# Design review: a minibinder for a Coprothermobacter nuclease

The target was the putative pre-16S rRNA nuclease from Coprothermobacter.

Target sequence: MIVAVDFGLKRIGMARSDDSETWAFPHKTLEGNDLETKLIIELKKIGPRVVVLGLPRNMDGTEGEMAVAVRALGQRLEDVGFTVDFWDERLTSRLVSRQDPRSLKKAIKDKGKVDLMSAVLILQEYINARRRTNEPQ

Starting binder sequence: SRLERILQRIAKSVSIEEIEFAIDITQEFIKALKKLPGSPENKRLLKLFQYRDMLDKMLLEVKKKQEQ

The predicted pose of the binder on its target:
């Protein structure tokens, strides 16, 4: 089972795969205080083979402060015993247009649903990419 | 059938409620993205349509198993 995480300062979106690691499903949005602790508790309940962290990049491919936070989270998860991989979420982090966020926010009342769907798209793209690159060389 | 075996394996680890929730969220995003001026890239909408179509097939297959 693979779990993908869309990390944010206010909320964390989680998606999990089916046992065959073929399809991604929404799992849970974490919010409130102590987000990292809540994430580790949830990951231990699931017991994933791999935790995929969405790595936010600017459109020009550079990394900002959120990417630093995600990499630091990845190190802490590895220290606890999880296997971590990163996924460039330029596609999924652009699901909601920054030019008109108020219109989509009104249409999607629950911001946690945005985080969930972002995590699902990260996971599904990760799964699809691994199936294309499962061959050596 | 090979497809039925694949769908049955998926259904063992995913509940009807999880599939229905995924469908609901996906539909909500499709509707919202279609209404925005200067829609996001067609690739994102296409991926959401493909995901929804697969979820619909999964749900149908799981419901057939419950009726047996």

All structures and effects described here were predicted by a model, and none was checked by experiment.

## Helix 2 and its neighbours

Round 1 made the binder edits E18→H and A32→Y, which were predicted to weaken binding. Both sat in helix 2. E18 had formed a salt bridge with target R16, whereas histidine lay against target P26 and hydrogen-bonded to its backbone. Tyrosine exchanged alanine's contact with target I108 for S103, L104 and A107, while binder L36 lost target S103. The new contacts apparently did not repay the losses, and the starting design remained the running best.

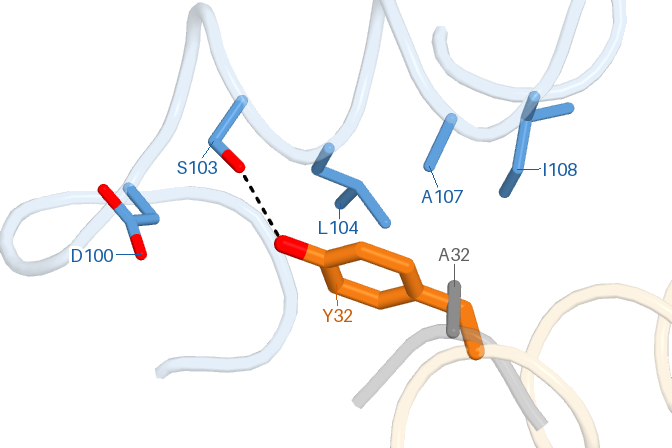
A32→Y beside target S103, L104, A107 and I108, with the old side chain gray, the new one orange and target residues blue. Only one of the repeated predictions is pictured each time, with dashes for its possible hydrogen bonds; a bond that most other predictions lack is treated as absent in the text.

Round 2 paired S13→H in helix 1 with A22→K in helix 2 and was predicted to be very harmful. S13 had hydrogen-bonded to target R16 and D19, and A22 had rested against target P26. The edited binder could not be placed reliably, so crowding by the larger side chains was only a possible cause.

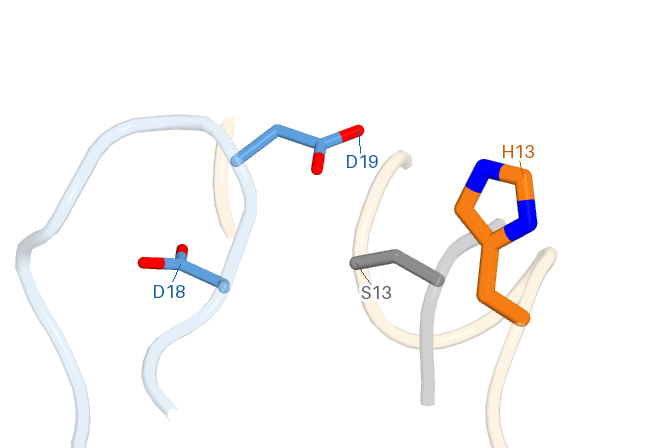
S13→H near target D18 and D19.

In round 3, F29→D, L33→K and L48→N were predicted to weaken binding greatly. F29 had spread its ring across target L95, I108, K113, V114 and M117, but aspartate kept only M117. The two leucines had only grazed the target. Putting a charge on a largely nonpolar surface was a likely cost, although the other edits may also have disturbed the binder's fold.

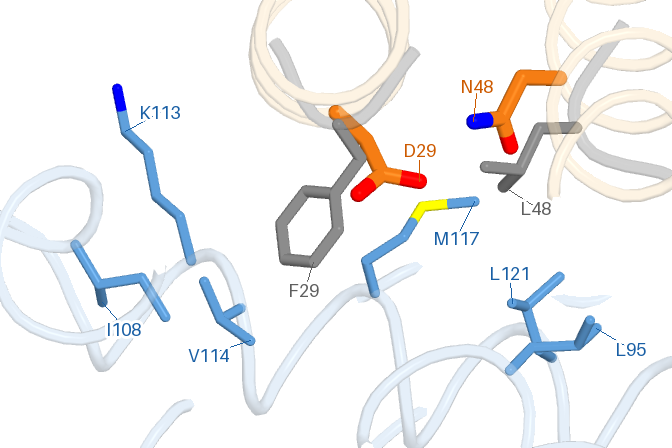
F29→D and L48→N with target L95, I108, V114, M117 and L121.

Round 4 combined E18→N, F21→Y and E28→A, all in helix 2, and was predicted to be harmful. Tyrosine preserved the ring's contacts with target P26 and L116. The other edits removed the salt bridges to target R16 and K113, and binder S13 also lost its backbone hydrogen bond to R16. These polar losses offered the readiest explanation.

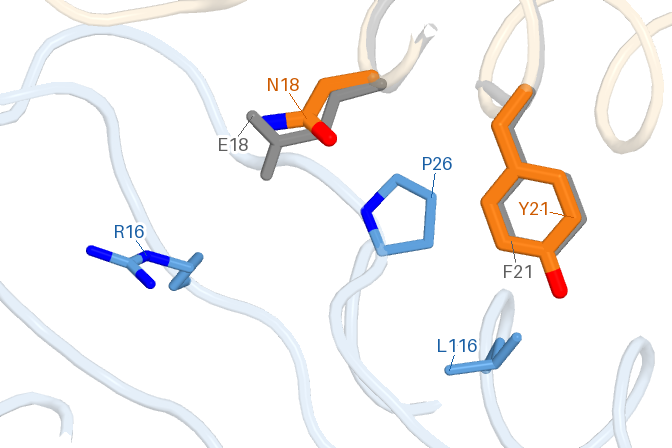
F21→Y and E18→N with target R16, P26 and L116.

Round 5 brought F21→L, E28→W and R44→K, and the prediction was weaker binding. Leucine kept target P26 but fell short of L116. Tryptophan met target A107 in place of I108 and the K113 salt bridge. In helix 3, lysine retained target L95 and added S93, so the trouble seemed more likely to lie in helix 2.

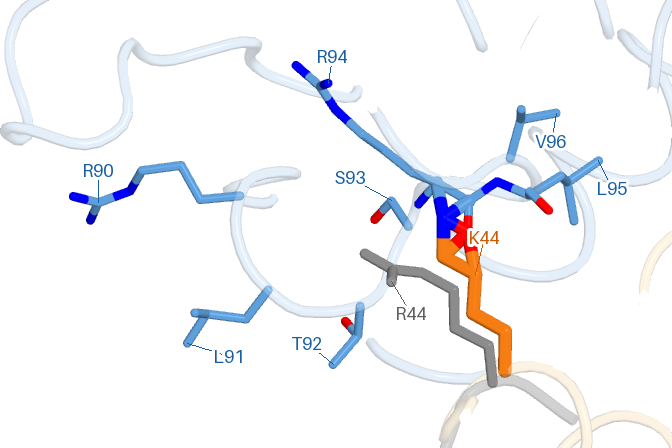
R44→K beside target S93, R94 and L95.

V14→A, E28→W and F29→L, tried in round 6, were predicted to weaken binding sharply. V14, in the loop before helix 2, had touched target D18 and F25. The edits shrank nonpolar side chains at separate sites and removed the charge partner of target K113. Those costs may have added up, but there was no dependable model of the complex to inspect.

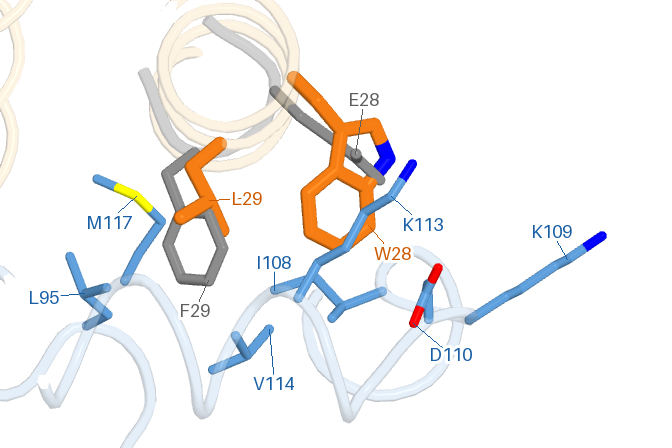
F29→L and E28→W with target I108, K113, V114 and M117.

Round 7 introduced E28→R and F29→Y, a pair predicted to be harmless but no improvement. Arginine replaced the salt bridge with a like charge near target K113. Tyrosine kept target I108 and M117 and exchanged its other partners for L104 and L121, while binder R44 and L48 also reached L121. The new packing may have offset the repulsion. Neither edit was kept.

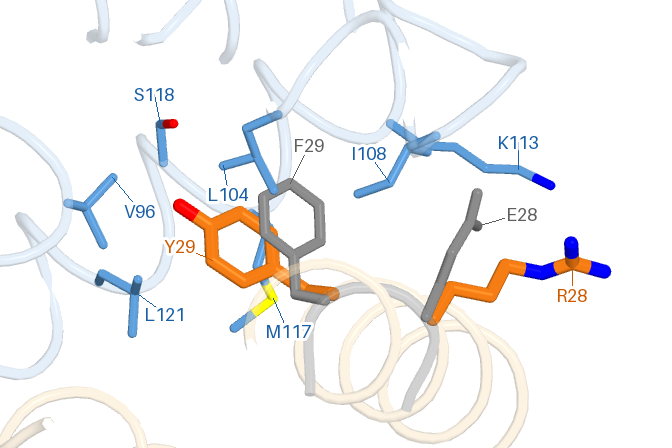
F29→Y and E28→R with target L104, I108, K113, M117 and L121.

## Helix 3 and the target surfaces around W23 and M117

In round 8, I10→R, K47→R and Y51→M were predicted to be very harmful. I10 in helix 1 had lain against target D18 and W23. In helix 3, K47 had paired with target E125, and Y51 had touched target V120 and hydrogen-bonded to the backbone of A24. No reliable placement emerged, leaving the new charge at position 10 and the missing tyrosine as unconfirmed suspects.

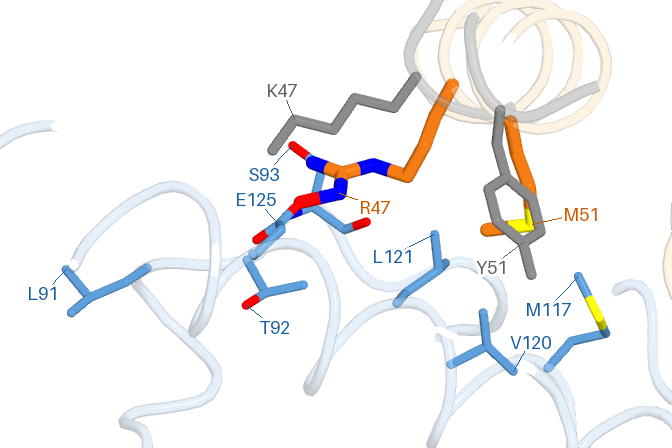
Y51→M and K47→R with target M117, V120, L121 and E125.

Round 9 made R44→K and M58→I in helix 3 and was predicted to leave binding about the same. Lysine kept target L95, added S93 and R94, and hydrogen-bonded to the R94 backbone. Isoleucine held target W23 but lost F25. Either the changes cancelled or neither mattered much, and the running best stood.

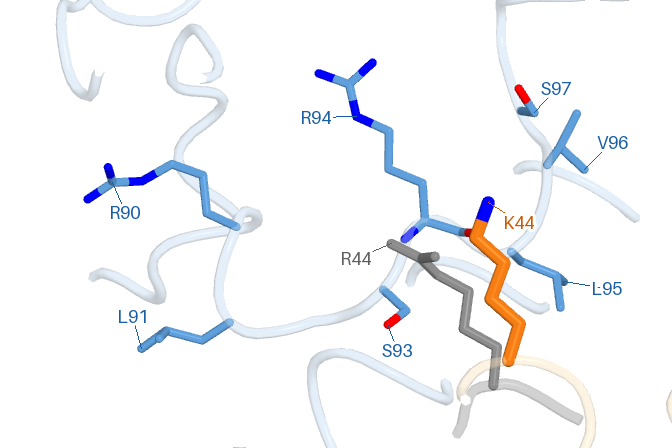
R44→K with target S93, R94, L95 and V96.

For round 10, F29→L, L33→F and M54→H were together predicted to be neutral. The smaller residue at 29 retained only target V114 and M117, but the new ring a helical turn away covered target L95, L104 and I108. Histidine stayed against target W23, as methionine had. F33 plausibly made up for the lost F29 ring, suggesting that neighbouring positions could share this surface. The edits were not adopted.

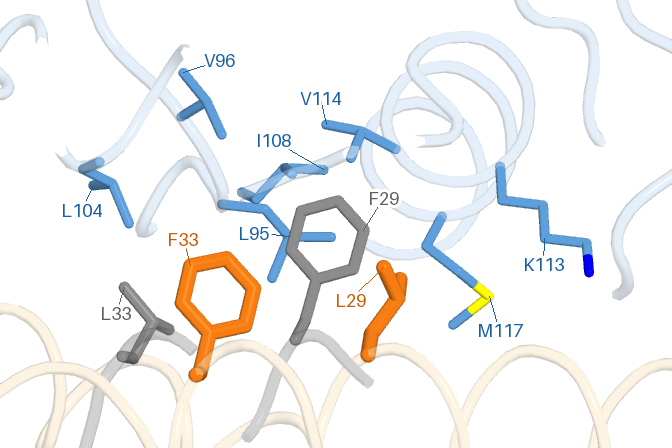
F29→L and L33→F with target L95, L104, I108, V114 and M117.

Round 11 made I25→L and L48→V, which were predicted to strengthen binding. In the middle of helix 2, L25 kept target P26, K113 and M117 and added L116. Position 48 went from brushing target M117 to having no lasting contact. Leucine branches farther from the backbone than isoleucine and favors helices more, so a better fit at 25 was the likelier cause, though it was not isolated. Both edits entered the running best.

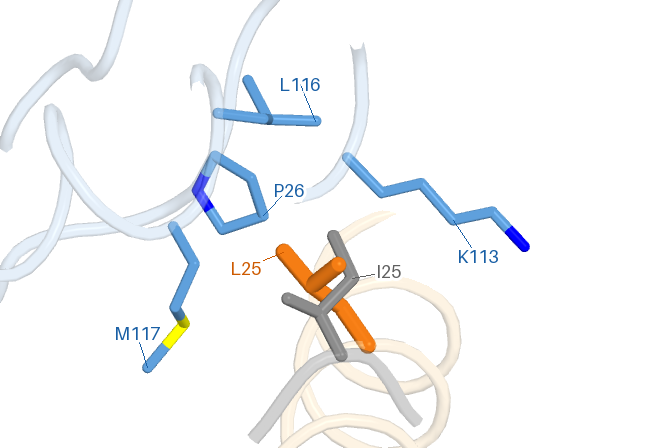
I25→L among target P26, K113, L116 and M117.

## The edge at target D19 and the face of helix 2

In round 12, S13→T and E28→R were predicted to be harmful relative to the new running best. Threonine still touched target D19 but lacked serine's hydrogen bonds to R16 and D19. Arginine gave up the salt bridge to target K113. Since E28→R had been tolerated alongside F29→Y, either threonine was costly or arginine needed that compensation.

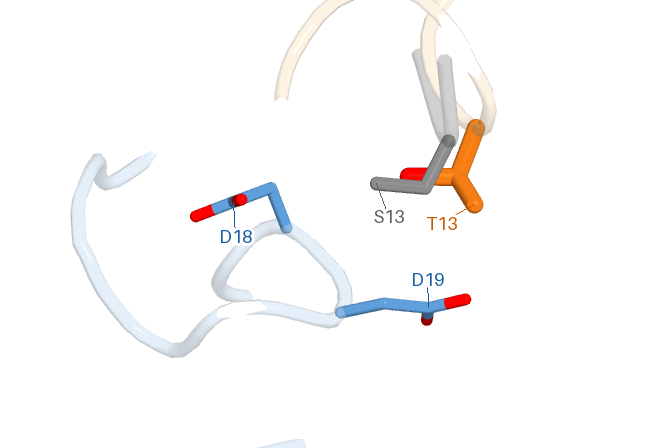
S13→T beside target D18 and D19.

Round 13 combined S13→N, F29→Y and M54→W and was predicted to weaken binding. Asparagine also lost the serine's hydrogen bonds, and nearby binder I10 slipped off target T22 and F25. Tyrosine gained target L121 but left I108, K113 and V114, while tryptophan stayed on target W23. The repeated loss at 13 suggested that serine's small size mattered as well as its polarity.

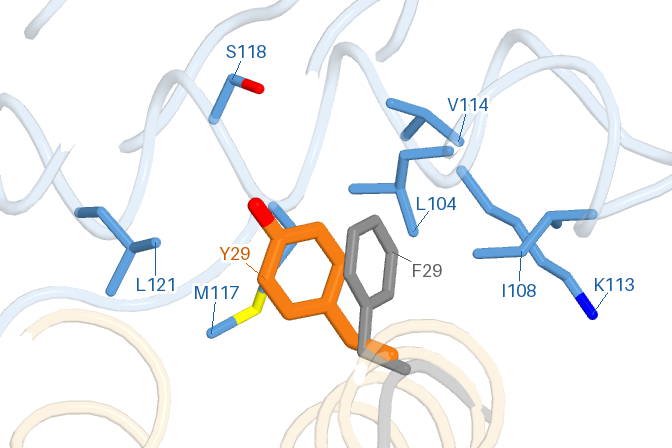
F29→Y with target L104, I108, V114, M117 and L121.

Round 14 introduced I10→K, L33→K and L36→K, with a large predicted weakening of binding. K10 kept target T22 and W23 but lost D18 and F25, and binder S13 lost its hydrogen bond to target D19. K33 only skimmed the surface, and K36 let go of target S103. Lysine seemed a poor substitute for nonpolar packing at one or more of these sites.

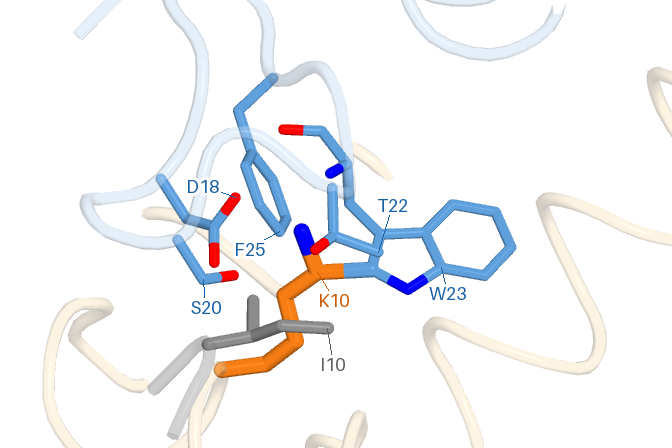
I10→K near target D18, T22, W23 and F25.

F21→I and M54→W, in round 15, were predicted to be very harmful. Isoleucine lost target L116 and scarcely reached P26. Tryptophan remained against target W23, but binder I10 lost target T22 and F25, as in round 13. The missing ring at 21 was the most direct explanation, although the bulk at 54 may have disturbed helix 1.

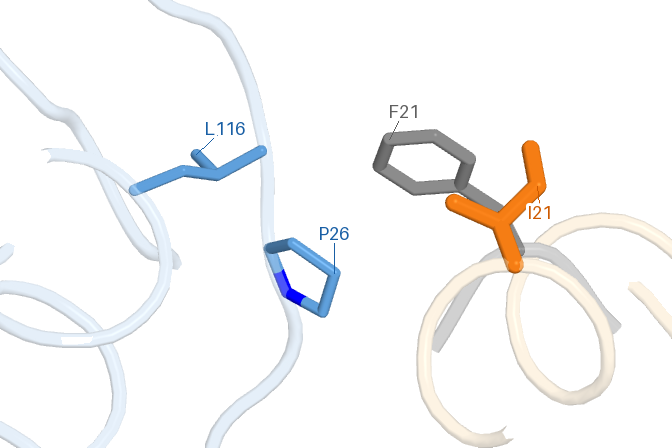
F21→I with target P26 and L116.

Round 16 paired F29→E with M54→F and was predicted to weaken binding. Like aspartate earlier, glutamate kept only target M117, abandoning L104, I108, K113 and V114. F54 added target F25 to W23, and binder R44 gained target S118 and L121. These gains apparently could not offset an acid on the nonpolar patch.

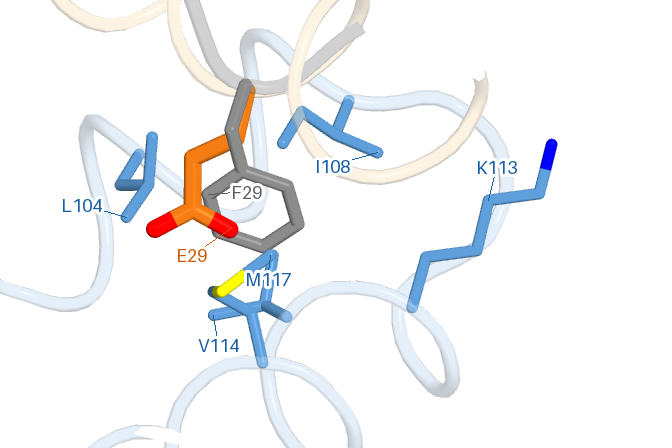
F29→E with target L104, I108, K113, V114 and M117.

## Helices 2 and 3, from target P26 to L121

In round 17, A22→Q, E28→D and R44→Y were predicted to weaken binding greatly. Their own contacts did not explain this: glutamine added target F25 to P26, aspartate kept the salt bridge to target K113, and tyrosine extended from target V96 to T92, L95 and L121. Elsewhere, however, binder R9 lost target S20 and binder S13 lost target D19. Extra bulk, perhaps at 22, may have displaced helix 1.

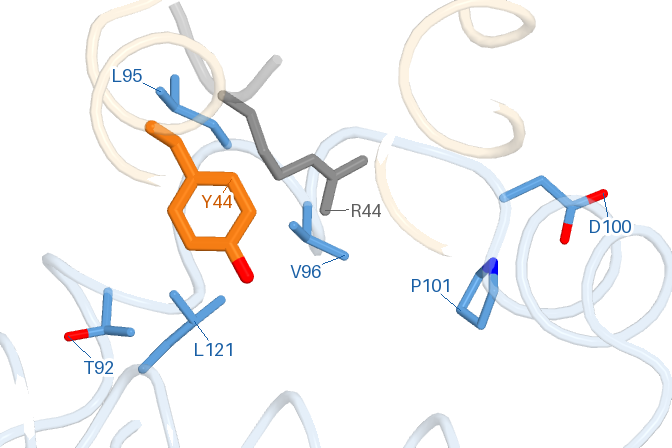
R44→Y with target T92, L95, V96 and L121.

Round 18 made F49→M, D56→L and V62→A in helix 3 and was predicted to be very helpful. None of the old residues had held a lasting target contact. M49 now lay against target M117 and L121, and L56 against target W23, while A62 stayed clear. Binder L45 reached target L95, binder R52 took over from Y51 in bonding to the target A24 backbone, and binder K47 lost its salt bridge to target E125.

Helix 3 appeared to have resettled, offering a flexible methionine to the nonpolar target helix and a leucine, in place of an acid, to the tryptophan ring. No single edit could be credited, and all three joined the running best.

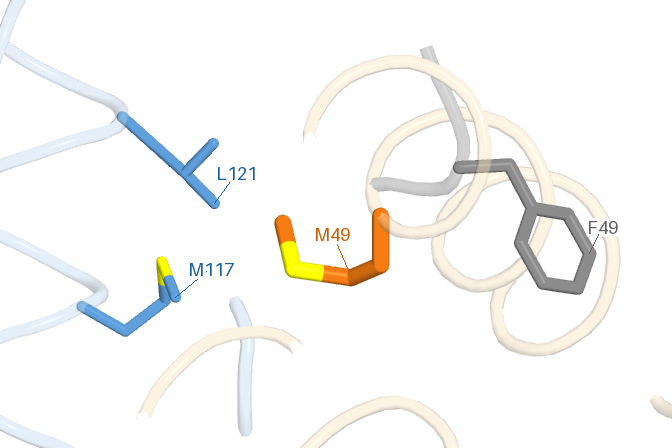
F49→M with target M117 and L121.

Round 19 tried L7→P, L25→R and E41→D, which were predicted to be very harmful. L7 and E41 had made only glancing contact with target W23 and R94, respectively, whereas L25 had sat among target P26, K113, L116 and M117. The complex could not be modelled with confidence. Proline may have broken helix 1, and arginine probably suited the largely nonpolar site poorly. The edits were dropped.

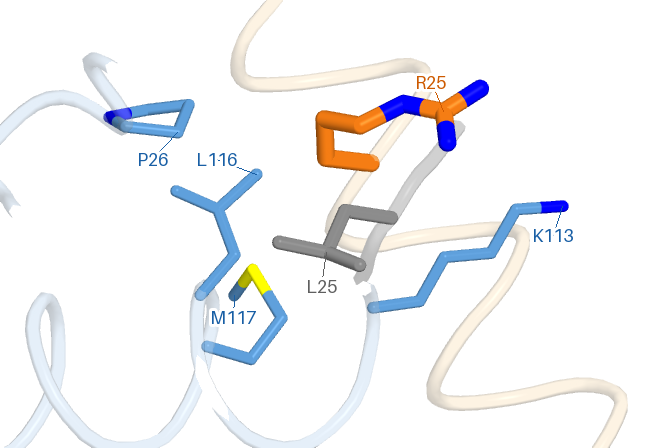
L25→R among target P26, K113, L116 and M117.

## The whole interface

The best design overall came from round 18 and carried I25→L, L48→V, F49→M, D56→L and V62→A. It was predicted to bind far better than the starting design, and its interface was modelled with confidence.

Final binder sequence: SRLERILQRIAKSVSIEEIEFAIDLTQEFIKALKKLPGSPENKRLLKVMQYRDMLLKMLLEAKKKQEQ

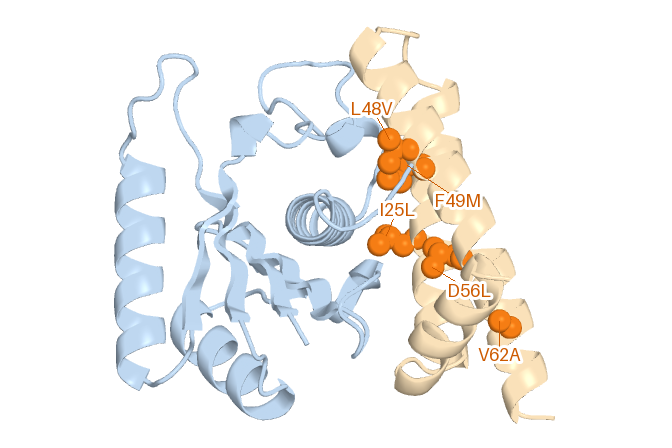
The final complex, with the target pale blue, the binder pale orange and side chains that differ from the start as orange spheres.

The predictions favored a nonpolar face on binder helix 2: an aromatic ring at 21 against target P26 and L116, leucine at 25 reaching target L116 and M117, and a large hydrophobic residue at 29 over target I108, V114 and M117. Tyrosine at 29, or leucine backed by a ring at 33, was tolerated in some combinations. On helix 3, they favored methionine at 49 facing target M117 and L121, together with leucine at 56, which joined binder L55 and L59 around target W23.

Toward the edges, the predictions favored nonpolar I10 and V14 by target F25, serine at 13 bonding to the target D19 backbone, and a small residue at 22. Glutamate at 28 suited target K113, though that salt bridge was not indispensable. The changes to avoid, all inferred from combined edits, were charges at binder positions 10, 25, 29 and 33, loss of the ring at 21, and larger side chains at 13 or 22.